# Fitting a helical minibinder to a YdhG-like domain

The site on this bacterial YdhG-like domain-containing protein posed a mixed chemical problem. Aromatic and aliphatic side chains lay among basic residues and exposed backbone groups, so a binder had to cover nonpolar surface while finding partners for the polar atoms it shielded from water.

Target sequence: MPTPKPADVDAYLAAQPPEVRAALVKVRAAMRRALPTSVEAIKYGMPAYLVDGRAVASFAGWKDHYALYIVSSTLFEAITKDLEGREASKGIIRFKLDEPVPESVVVRLSEWNAVAGGIASDVPKKSTKPKAAASPTPKRNTRRRAP

Starting minibinder, 77 residues: SKEEFEGMSREGQLAFTIAMIETLTKMENIVLKIRKGFMALPESEQDPDVDEAIRDTFMIIWTMINDNEDRKAKLQQ

The binder's third helix ran along the site, while its second helix and the following loop approached target Y44 and the target's N-terminus. All structures and outcomes here were computed, and none was confirmed by experiment. Each mutant was made from the template, meaning the best design so far, and compared with it. Mutations always refer to the binder.

## D56->L

Against the target, the D56->L mutant was predicted to perform far worse than the template. In helix 3, the aspartate had formed a salt bridge with target R94, hydrogen-bonded to Y69 and rested against I92. The mutant could not be placed reliably on the target. Leucine can supply neither polar interaction, which probably explained the loss, and aspartate stayed.

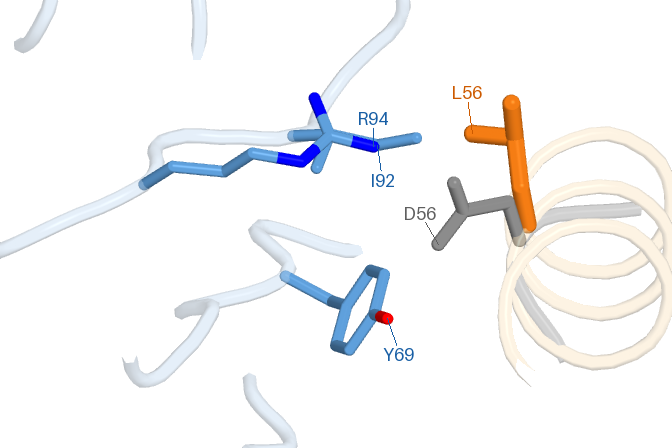
D56->L overlaid on the earlier design's pose, with the old side chain gray, the new one orange, and target Y69, I92 and R94 blue. Throughout, dashed lines are the polar contacts of just the one model drawn; the discussion ignores those that don't recur across predictions.

## W62->L

For W62->L, the predicted binding verdict was favorable. This helix 3 tryptophan had spread across target K43, Y44, A48, A55 and V71, whereas leucine met only V71. The binder shifted, however, bringing its N66 against target R54. Removing the bulky ring may have let the helix settle more comfortably. This mutant became the template.

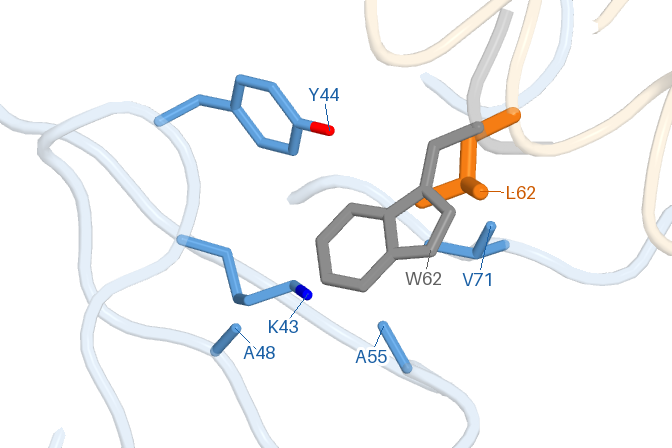
W62->L beside target K43, Y44, A48, A55 and V71.

## R35->M

Modelling suggested that R35->M left recognition of the target essentially unchanged. From helix 2, arginine had only grazed target Y44 and G45, and methionine likewise brushed Y44. Binder R55 lost its hydrogen bond to the target's G45 backbone, at no evident net cost. The template kept arginine.

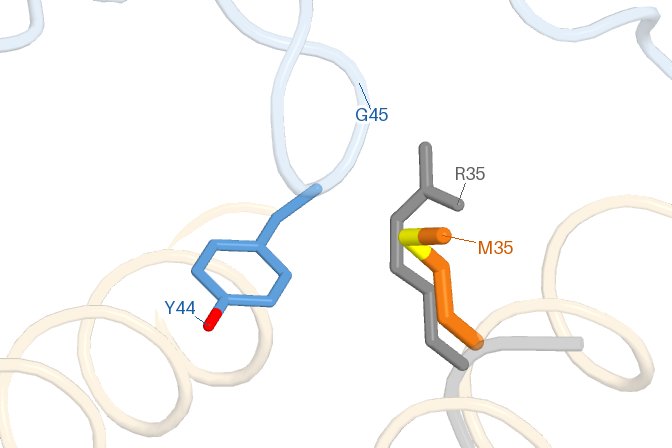
R35->M with target Y44 and G45.

## D51->E

With D51->E, the binder was expected to bind the target worse. Either acid lay against target W62, but binder R55 lost its backbone partner at target G45, and binder N66 parted from target R54. The extra methylene may have nudged helix 3, although the same R55 bond had been lost harmlessly in R35->M. Aspartate stayed.

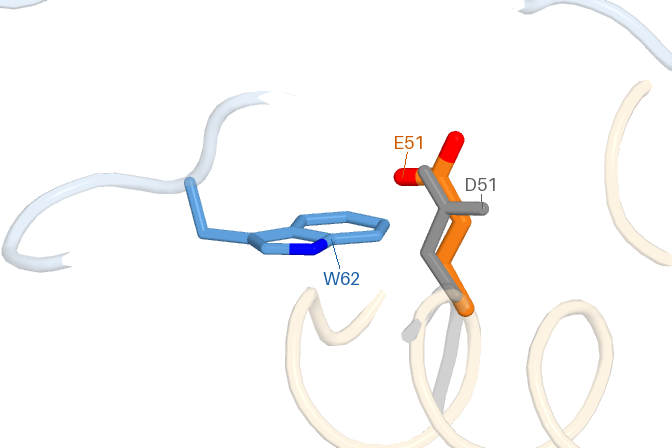
D51->E beside target W62.

## E43->Q

The E43->Q mutant performed on par with the template in the prediction. A hydrogen bond between this loop's backbone and that of target M1 gave way to glancing contact with target M1, P2 and T3. Neither that bond nor the charge seemed essential. The mutation was not kept.

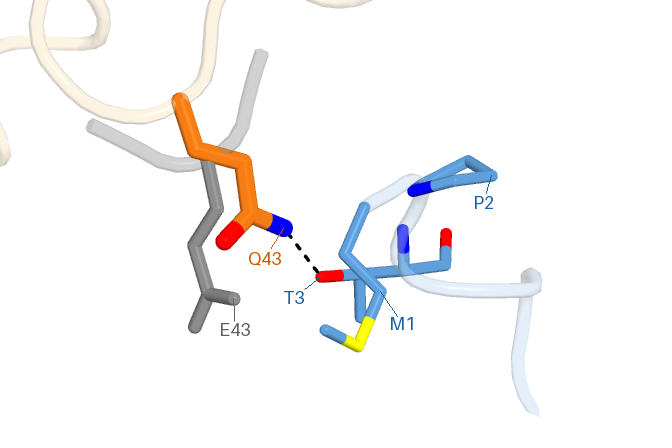
E43->Q near target M1, P2 and T3.

## Q46->R

For Q46->R, the computed binding verdict was neutral. The loop glutamine had skimmed target T3 in the template, while the longer arginine hydrogen-bonded to it. Binder L32 meanwhile lost contact with target Y44, perhaps cancelling the gain. The template stood.

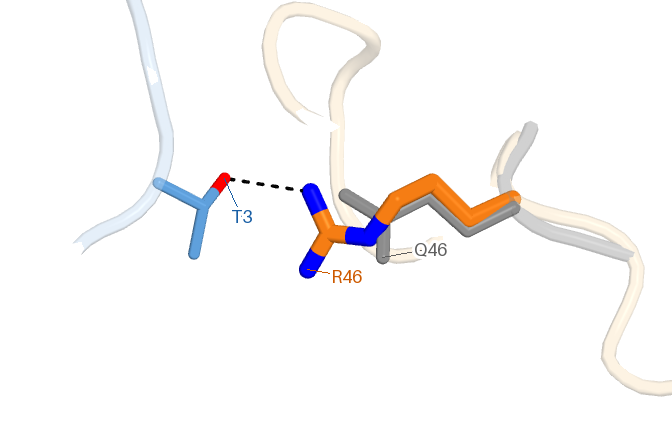
Q46->R with target T3.

## A40->L

The model suggested that A40->L had little effect on recognition. Alanine and leucine alike scarcely reached target P2 from helix 2, so the added bulk apparently found little to cover. Binder L32 left target Y44, and binder N66 lost its hydrogen bond to the target's V71 backbone, without a clear penalty. Alanine stayed.

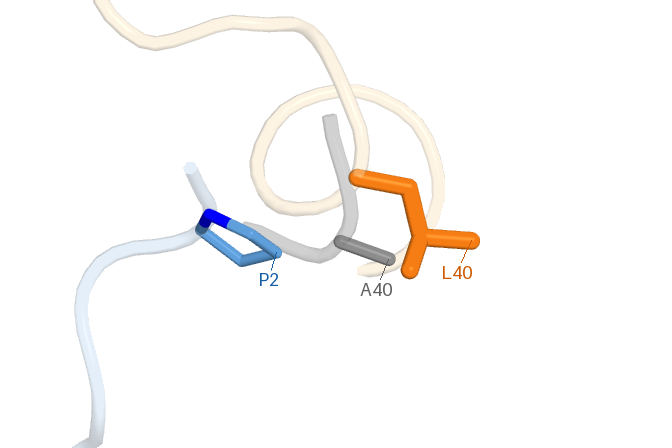
A40->L near target P2.

## K74->E

With K74->E, the binder was expected to bind about equally well. Reversing this charge near the end of helix 3 removed a salt bridge to target D122 and left no lasting contact. Water competes effectively for peripheral ion pairs, which may explain the tolerance. Lysine was retained.

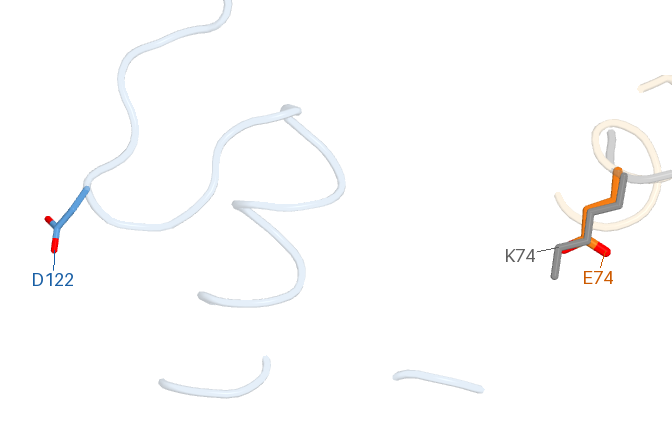
K74->E with target D122.

## F58->L

Against the target, the F58->L mutant was predicted to outperform the template. Both side chains leaned on target Y44 from helix 3, and binder D56 now also nestled against target Y69. The smaller leucine may have preserved the nonpolar contact while letting the helix sit closer. The mutation joined W62->L in the template.

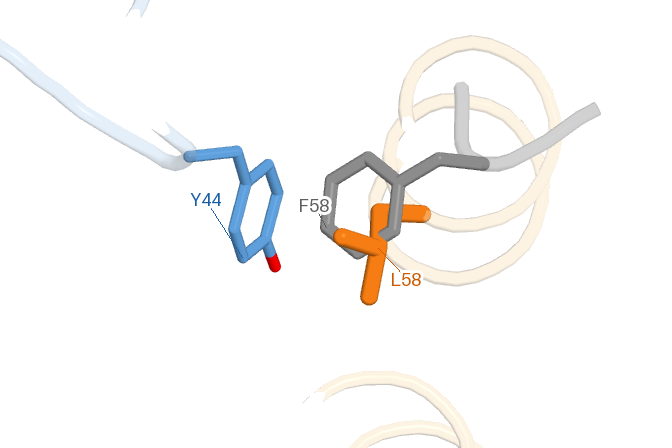
F58->L beside target Y44.

## E69->R

The predicted binding verdict on E69->R was neutral. The helix 3 glutamate had lain against target R54, and arginine put a positive charge near that positive side chain. Repulsion would have been a reasonable guess, so the contacts did not explain the result. Glutamate stayed.

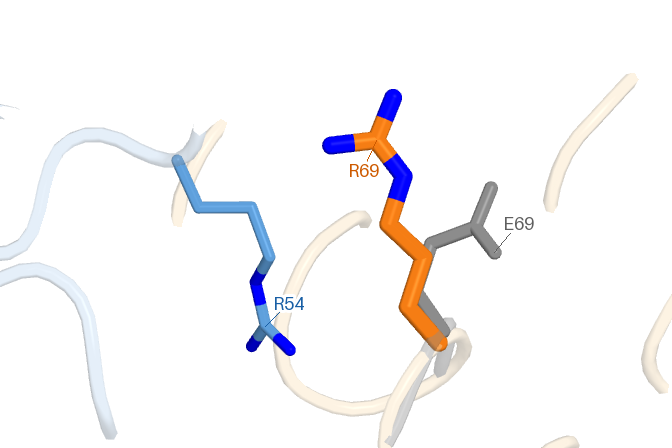
E69->R with target R54.

## N66->Q

Modelling suggested that N66->Q enhanced recognition of the target. Like asparagine, glutamine hydrogen-bonded from helix 3 to the backbone of target A55 and V71. It also lay against target R54 and made a backbone hydrogen bond with it. The extra methylene plausibly let the amide reach its partners with the helix better placed. This mutant became the template.

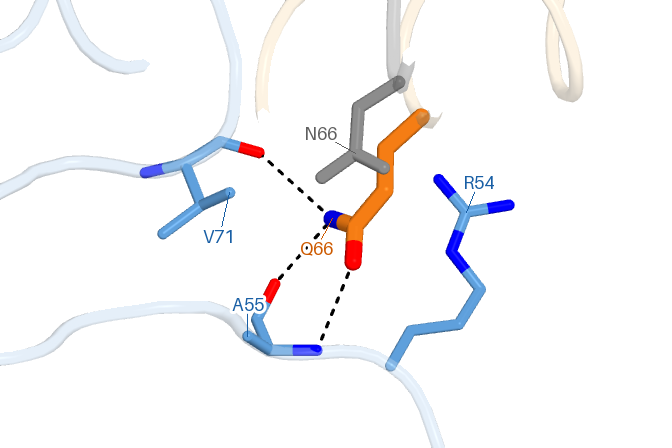
N66->Q among target R54, A55 and V71.

## R35->Y

With R35->Y, the binder was expected to bind about as well as the template. Arginine by now rested against target Y44, which the new tyrosine only brushed. Offering an aromatic neighbor evidently produced no useful stacking, and arginine stayed.

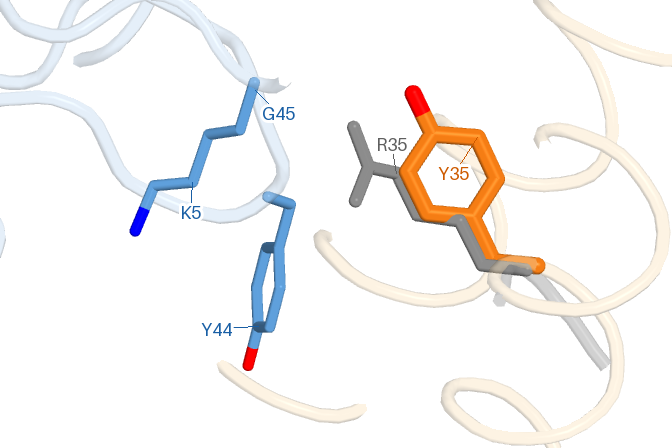
R35->Y near target K5, Y44 and G45.

## R35->K

The R35->K mutant was predicted to perform on par with the template. Lysine preserved both the charge and the contact with target Y44, and binder E28 also settled against that tyrosine. Together with the methionine and tyrosine mutants, this suggested a permissive position. The template was unchanged.

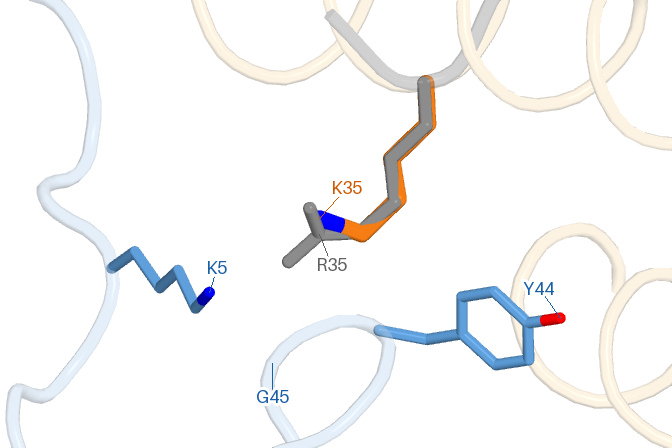
R35->K near target K5, Y44 and G45.

## R71->K

For R71->K, the computed binding verdict was neutral. Neither side chain engaged the target persistently from this helix 3 position, so exchanging basic residues presumably mattered little. Arginine was retained.

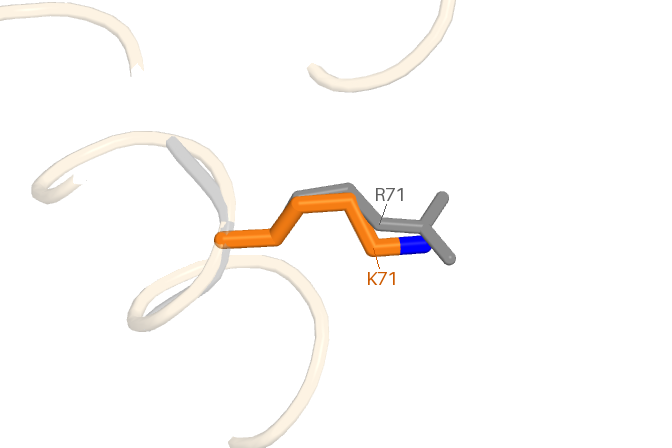
R71->K, with no target residue close enough to be drawn.

## L62->S

The model suggested that L62->S hindered recognition. In the current template, leucine touched target K43, Y44 and V71, but serine reached only Y44. Binder Q66 also lost its hydrogen bonds to target R54, A55 and V71. Where tryptophan had seemed too bulky, serine was probably too small and polar to seat the helix. Leucine stayed.

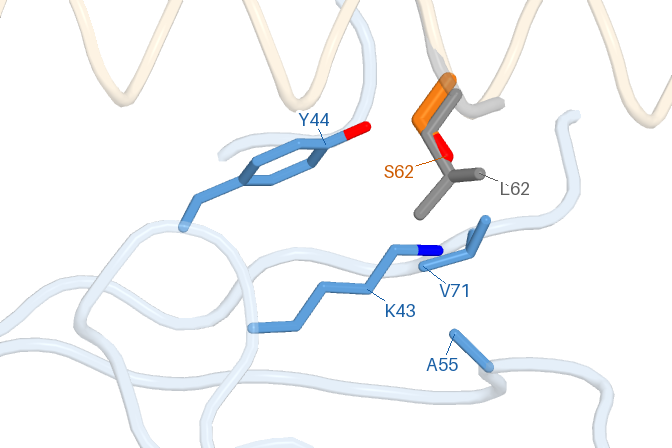
L62->S beside target K43, Y44, A55 and V71.

## T63->D

With T63->D, the binder was expected to bind worse. Threonine had fitted against target V71 and S72, whereas aspartate kept only V71. Farther along helix 3, Q66 and D67 lost their hydrogen bonds to the backbone of target V71 and S73, respectively. A carboxylate is costly to strip of water and may have unsettled this close fit. Threonine stayed.

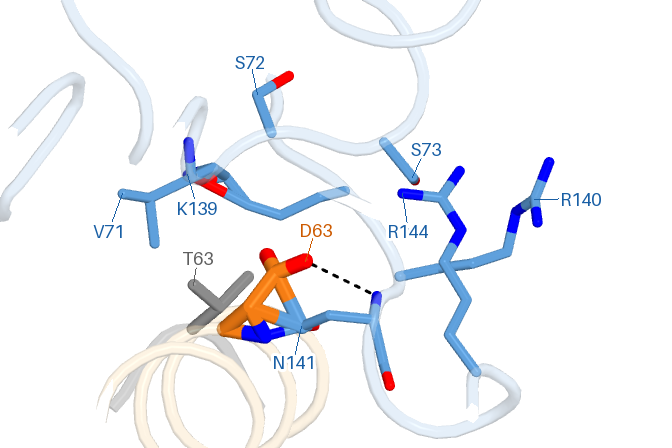
T63->D with nearby target residues, including V71, S72 and S73.

## W62->L, F58->L and N66->Q together

The best design overall carried these three mutations, all in helix 3. It was predicted to bind far better than the starting design, and its interface was modelled with confidence.

Final sequence: SKEEFEGMSREGQLAFTIAMIETLTKMENIVLKIRKGFMALPESEQDPDVDEAIRDTLMIILTMIQDNEDRKAKLQQ

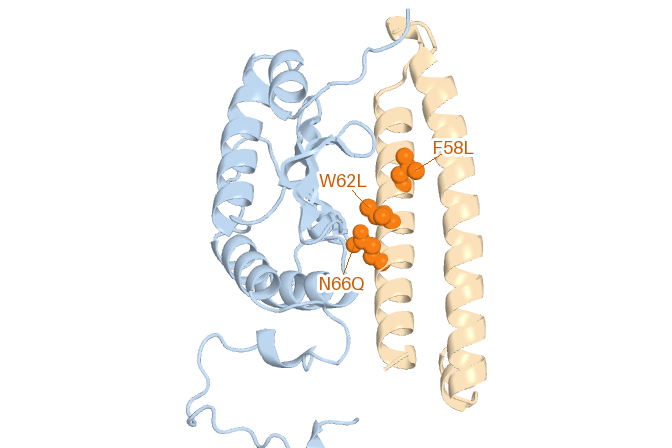
The final complex, with the target pale blue, the binder pale orange, and the side chains from W62->L, F58->L and N66->Q as orange spheres.

## What this target asked of a binder

The predictions favored an interface carried by helix 3, with medium-sized aliphatic side chains facing target Y44 and V71. Leucine was preferred over phenylalanine at binder position 58, and over both tryptophan and serine at 62.

Among the binder's polar positions, they favored aspartate at 56 for target Y69 and R94, threonine at 63 against target V71 and S72, and glutamine at 66 for the target's exposed backbone. Length mattered locally: an added methylene helped at 66 but hurt at 51. Binder E52, R55, M59, I60, D67 and D70 also lined the modelled interface, but their preferences went untested.

The substitutions tried at binder positions 35, 40, 43, 46, 69, 71 and 74 made little predicted difference. The choices the predictions disfavored lay in the main contact strip: aromatic bulk at 58 or 62, a small polar residue at 62, a longer acid at 51, a negative charge at 63 and, above all, a nonpolar replacement for the aspartate at 56.